# Editing a minibinder against a Flavobacteriaceae monooxygenase family protein

An isoleucine on one of the target's helices stood out at this site: greasy, flanked by charged neighbors, and surrounded by side chains from the starting binder. The target was an antibiotic biosynthesis monooxygenase family protein from Flavobacteriaceae, possibly just one domain of it, and the binder was a 66-residue minibinder.

Target sequence: MIVRVFTAEVPKNLHAEFESKFKEISVPLVQGQQGLIRLEIARPTQWNPDTFSMISYWSSEEDIRLFAGEQWNKAHIPAGMEKYIQSCSVQHFEQIGLYAGDGPIK

Starting binder: SLIREMQEALREARRAFMSIVAHGFDYLDEQGGEEAAKAREALEELRDEMLERFSRLQREIRKLAQ

Co-folded model of the target and the binder:
Amino acid sequence: MIVRVFTAEVPKNLHAEFESKFKEISVPLVQGQQGLIRLEIARPTQWNPDTFSMISYWSSEEDIRLFAGEQWNKAHIPAGMEKYIQSCSVQHFEQIGLYAGDGPIK
Amino acid sequence: SLIREMQEALREARRAFMSIVAHGFDYLDEQGGEEAAKAREALEELRDEMLERFSRLQREIRKLAQ
């Protein structure tokens, strides 16, 4: 299982509008993909004040490539989000464990 | 290969469709009012229906690769 961590830097004055579009455009676009297991989005905190995140969990690298294209391991600004995103990054990890607050999830 | 070309074309079609949806939301949000709100709900439903159709097509193309 592959963990894909996407981050996007968004100017503070655009946070509310971006968050709405993140939920209405980005989430549905990813949810429809074969091989997606789980999807999480997060807004900035005071410790990371301008960065949003999408963390997605995929069955395989091929499923990610079908979603993101041949250059899936490079960050690209998502379609429809160009006016919000100053910069973005993507990293991929192999999952080695999954744990809940009251114990591991099998 | 023709399978790879179909997969890439589908990916681009999904992205293009969602760009239309994103711009449509921007336009309707700027218009405001009851008619724009009704159109926005219709666009949200169309978004969901089309994404399901794209997902089905992706699965069918992948079967051809087997």

All structures and outcomes here were computed, with each edit judged by its predicted interface rather than by measurement.

The binder began with two helices against the target. Helix 1 covered that isoleucine, I25, along with the target's L29 and L66 to G69, while helix 2 ran past the target's E24, P28 and G32 to Q34. Each mutant was made from the running best and compared with it. Edits always refer to binder residues.

## A22->V/F25->L/R40->N

Predicted binding was greatly reduced. The binder's A22 and F25 had rested on target I25, with F25 also touching E24 and R40 forming a salt bridge to it. The mutant could not be placed reliably, so there were no new contacts to read. All three edits disturbed the same patch, and none could be blamed individually.

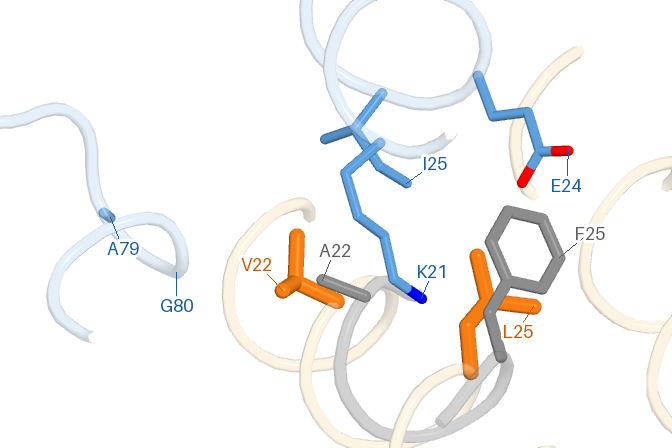
A22->V and F25->L near target K21, E24 and I25, with old side chains in gray, new ones in orange and target residues in blue. Here and below, any dashes link polar atoms that lie close in one sampled model; the text goes by what most predictions agree on, which may be fewer bonds.

## L51->W

This mutant came out behind in the prediction. L51, on helix 2, had leaned on target P28, and with tryptophan there the model found no convincing arrangement. The indole may have been too bulky for a spot that suited leucine, though no dependable structure showed a clash.

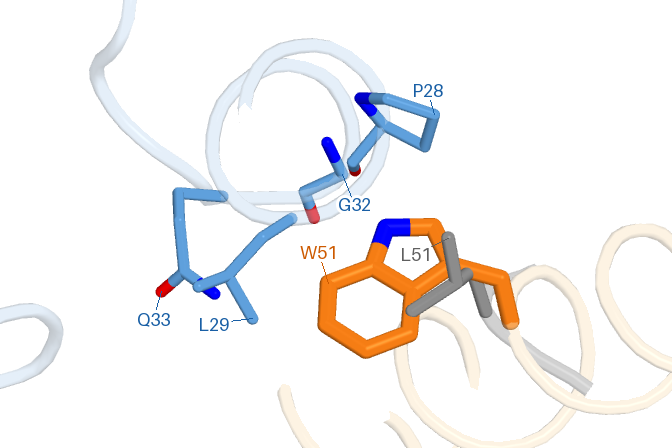
L51->W beside target P28, L29, G32 and Q33.

## F25->Y/L51->A/Q58->V

The combination was predicted to be severely damaging. It added a hydroxyl to the ring over target I25, shortened the side chain against P28, and removed the amide that had hydrogen-bonded to Q33 and the Q34 backbone. The binding mode became uncertain, and any of these edits could have contributed.

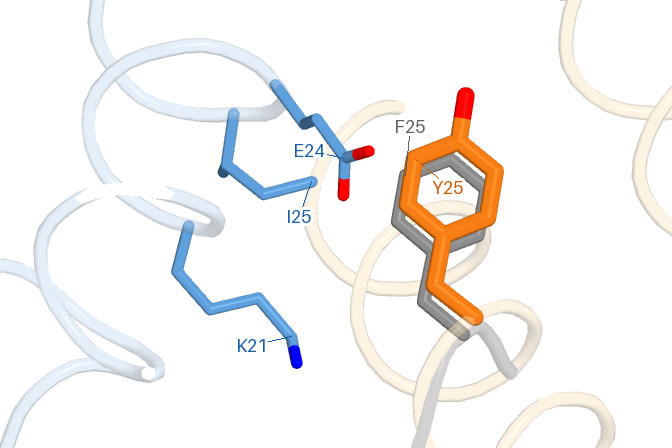
F25->Y near target K21, E24 and I25.

## Q58->K

Predicted binding was reduced. The lysine on helix 2 kept a hydrogen bond to target Q33 and reached L66, but lacked glutamine's bond to the Q34 backbone. Meanwhile, the binder's R14 exchanged its bond to the target's L29 backbone for one to Q33. This reshuffling did not clearly explain the drop.

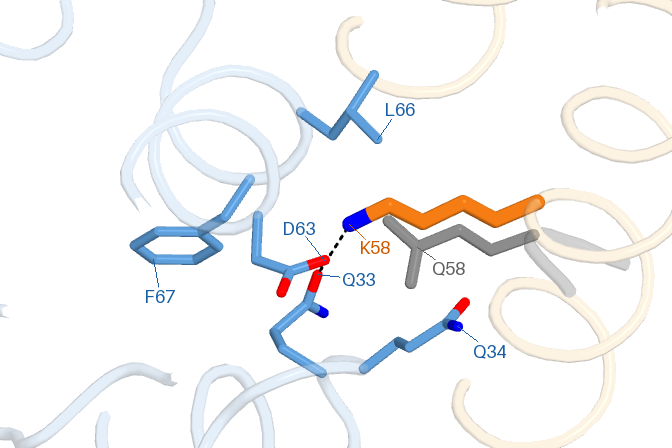
Q58->K with target Q33, Q34, D63, L66 and F67.

## A22->L

Here predicted binding was improved, and the mutant became the running best. Alanine on helix 1 had reached only target I25, whereas leucine also touched K21, G80 and M81. It probably filled spare room between the target's helix and the neighboring loop, burying more nonpolar surface. The earlier valine was shorter and came with other edits, so it said little about this gain.

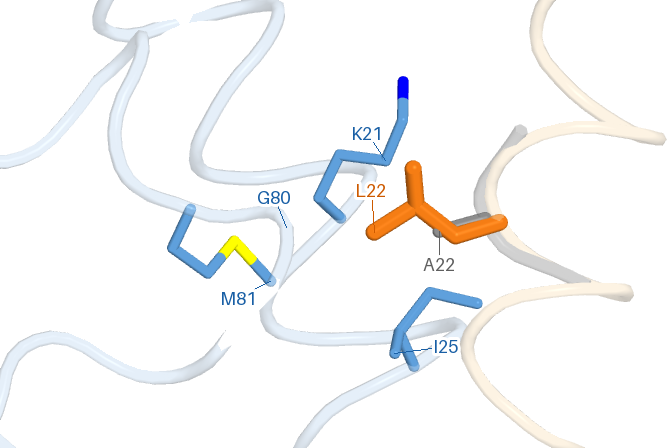
A22->L among target K21, I25, G80 and M81.

## R14->A/R47->Q/L51->M

This mutant fell far behind in the prediction. The binder's R14 had lain against target L29 and bonded to its backbone, R47 had bonded to the E24 backbone, and both R47 and L51 had covered P28. No trustworthy placement emerged after the edits. Weakening the grip on P28 and L29 from both helices at once was a plausible cause.

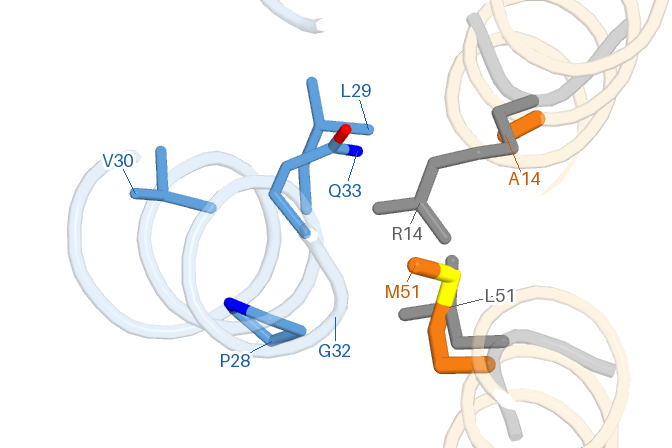
R14->A and L51->M around target P28, L29, G32 and Q33.

## L10->N

Predicted binding was essentially unchanged. Neither leucine nor asparagine at this helix 1 position made a consistent contact with the target, which fitted the result. The running best kept L10.

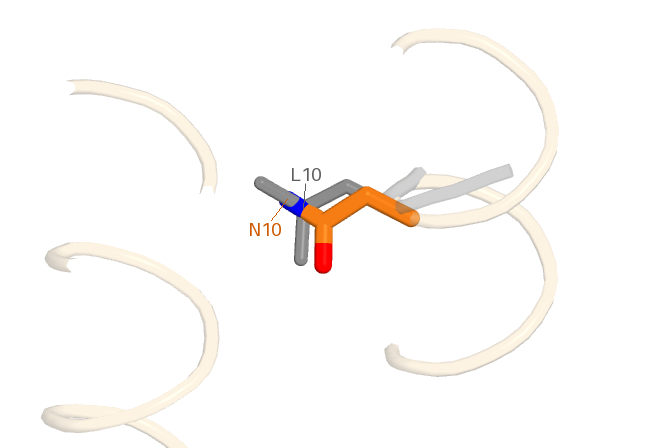
L10->N, with no target residue near enough to be drawn.

## R15->W

The edit was predicted to be advantageous and was carried forward. Arginine on helix 1 had only grazed target L29 and F67. Tryptophan settled against both and hydrogen-bonded to the F67 backbone. A broad ring with an NH donor likely suited this greasy patch better than a flexible, charged chain. Elsewhere, the binder's R11 gained contact with target L66, and D26 paired with target K83.

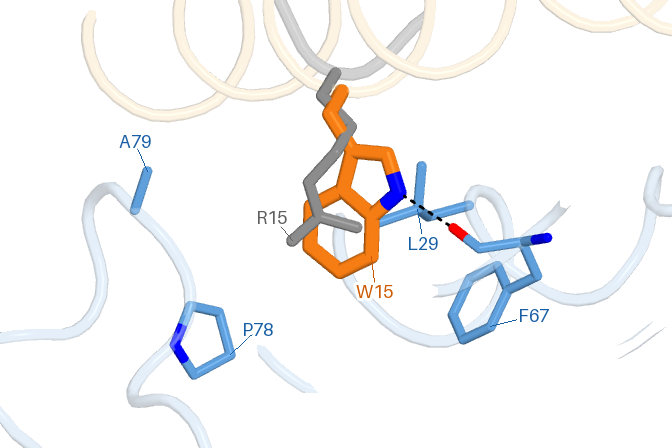
R15->W with target L29, F67, P78 and A79.

## L22->A/D26->F/Q58->P

Predicted binding was sharply reduced. Alanine at binder position 22 lost touch with target M81. F26 lay against target K21, G80 and Y84, but gave up aspartate's salt bridges to K21 and K83. P58 barely reached target Q34 and lost glutamine's hydrogen bonds, and proline also tends to disrupt a helix. The binder's V21 and F25 slipped off target I25 and E24, respectively. With so much changing, no single cause stood out.

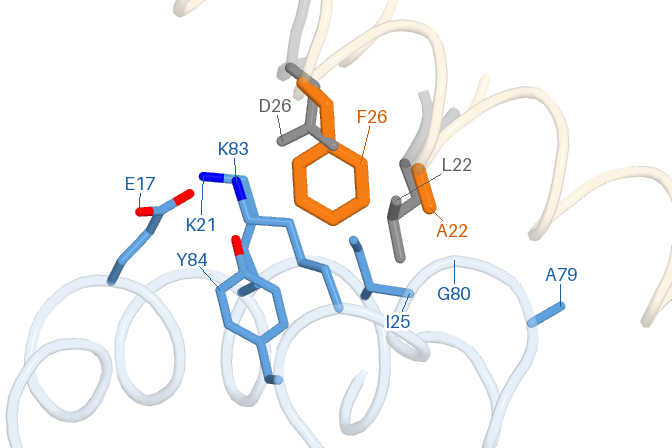
L22->A and D26->F near target K21, I25, G80, K83 and Y84.

## R14->M

This substitution was predicted to be tolerated, and the running best stayed as it was. Arginine on helix 1 had bonded to the backbone of target P28 and L29 and touched L29, G32 and Q33. Methionine kept only the L29 contact, while the binder's L51 also reached L29. Those hydrogen bonds appeared dispensable, at least with a long nonpolar side chain in their place.

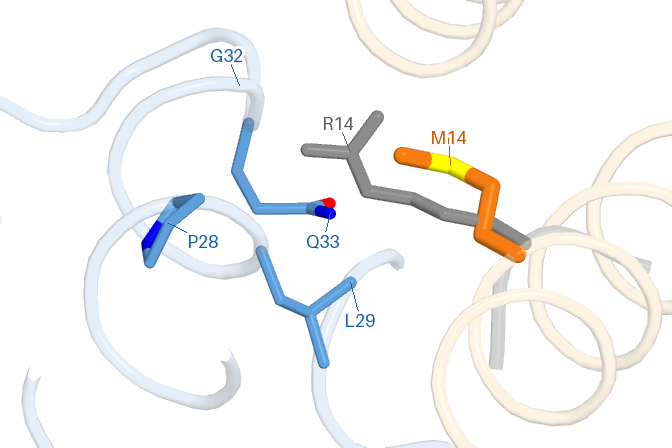
R14->M beside target P28, L29, G32 and Q33.

## R4->L/E44->D/R62->H

In the prediction, this mutant came out behind. Leucine at binder position 4 lost the salt bridge to target E70. Histidine at 62 hydrogen-bonded to target Q34 but lost the bridge to D63, and D44 remained near the like-charged E24, just as glutamate had been. The binder's D26 also lost its pairing with target K83. The missing charge pairs offered a reasonable explanation, though the edits were not separated.

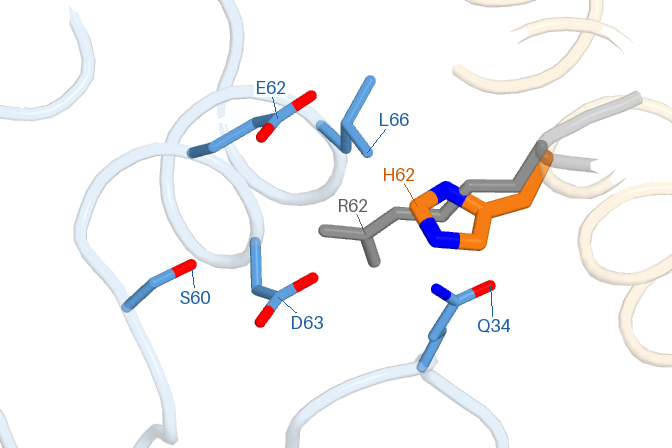
R62->H near target Q34, E62, D63 and L66.

## R14->M/A36->G/S55->N

The mutant came out ahead in the prediction and became the running best. M14 again rested on target L29, joined by the binder's L51. Position 36 made no consistent target contact before or after. On helix 2, N55 lay against target G32, where serine had bonded to the backbone. The binder's R62 gained a salt bridge with target E62, while Q58 lost its bonds to Q33 and Q34.

Since R14->M had been neutral alone, the gain presumably needed one or both of the other edits, perhaps through a small shift of helix 2.

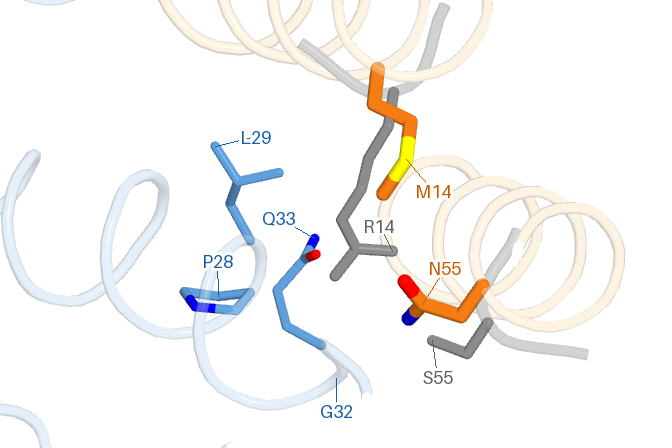
R14->M and S55->N with target P28, L29, G32 and Q33.

## W15->M/L22->A/R59->S

Together these edits were predicted to be damaging. M15 still touched target L29 and F67, but lacked tryptophan's backbone hydrogen bond and its reach to P78. A22 retained only target I25, and S59 hardly met Q34, which arginine had rested on. The binder's R62 lost target E62, although Q58 regained its bond to Q33. The decline was consistent with undoing the earlier gains at positions 15 and 22.

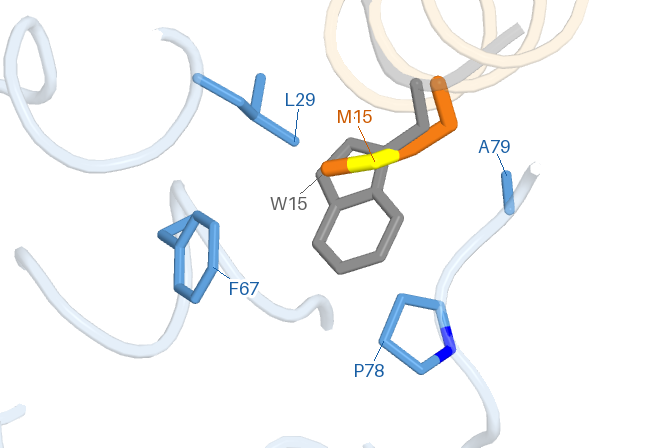
W15->M near target L29, F67, P78 and A79.

## L10->N/D26->E/E45->R

Predicted binding was improved, and all three edits were kept. Binder positions 10 and 45 had no consistent target contact before or after. On helix 1, D26 had paired with target K21, whereas the longer E26 paired with K83 and hydrogen-bonded to Y84, still near the like-charged E17. The binder's N55 also gained a bond to target Q33, while R40 came close to the like-charged K21.

Glutamate's extra reach was the most direct explanation, especially as L10->N had been neutral earlier. An indirect effect of R45 could not be excluded.

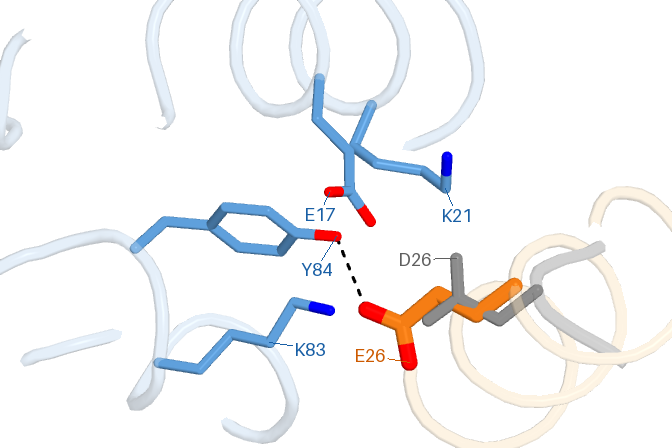
D26->E among target E17, K21, K83 and Y84.

## W15->A/L22->A/E26->D

This set left predicted binding reduced. A15 gave up tryptophan's contacts with target L29, F67 and P78 and merely brushed A79. A22 kept target K21 and I25 but lost G80 and M81. D26 formed salt bridges with target K21 and K83 but lost Y84. Those bridges apparently could not make up for the lost packing and hydrogen bonds.

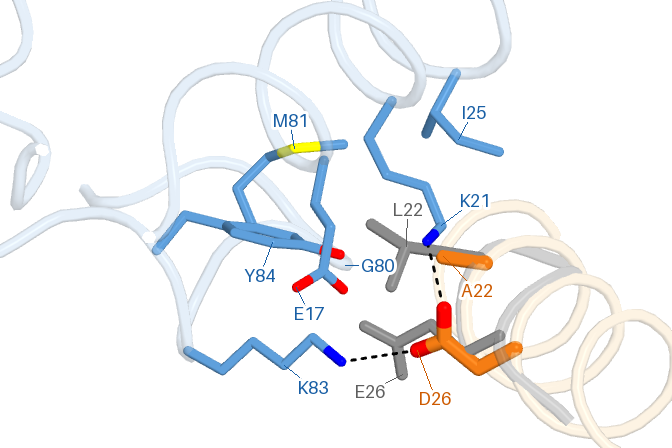
L22->A and E26->D near target K21, I25, G80, M81, K83 and Y84.

## R59->L

The prediction showed no real change, so the running best kept R59. Leucine on helix 2 rested on target Q34 much as arginine had, suggesting that the contact did not need a charge. New hydrogen bonds from the binder's N55 to the target's G32 backbone, and from R62 to target Q34, brought no clear benefit.

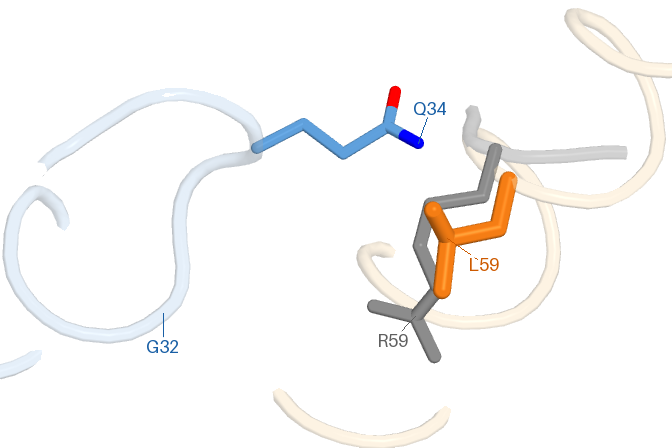
R59->L beside target G32 and Q34.

## The best design and what the target wants

The overall best was the L10->N/D26->E/E45->R mutant, which also carried A22->L, R15->W and R14->M/A36->G/S55->N. It came out far ahead of the start in the prediction, with a confidently modelled interface.

Final binder: SLIREMQEANREAMWAFMSIVLHGFEYLDEQGGEEGAKAREALERLRDEMLERFNRLQREIRKLAQ

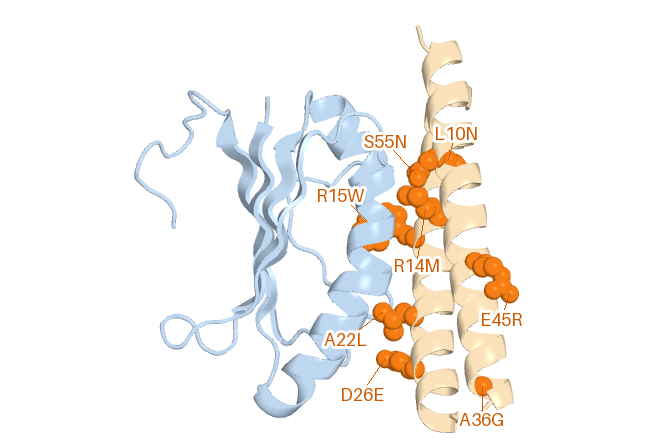
The final complex, with the target in pale blue, the binder in pale orange and side chains that differ from the start as orange spheres.

The predictions favored substantial nonpolar side chains on helix 1. The firmest evidence, from single edits, was for tryptophan at 15, against target L29 and F67, and leucine at 22, between target I25 and the G80/M81 loop. The binder's M18, V21 and F25 completed the cover over target I25, while R47 and L51 on helix 2 covered target P28.

Around that core, the favored design had complementary polar residues. Binder E26 met target K83 and Y84, D29 met K21, R40 met E24, R4 met E70, R62 met E62 and D63, and N55 met G32 and Q33. None of these was tested alone. Positions 10, 14 and 59 were more forgiving, accepting asparagine, methionine and leucine, respectively.

The predictions argued against tryptophan at 51 and lysine at 58. With less certainty, because the edits came in groups, they also disfavored shrinking 15 or 22, replacing F25, putting proline in helix 2, and stripping away the arginines that paired with the target's acidic residues.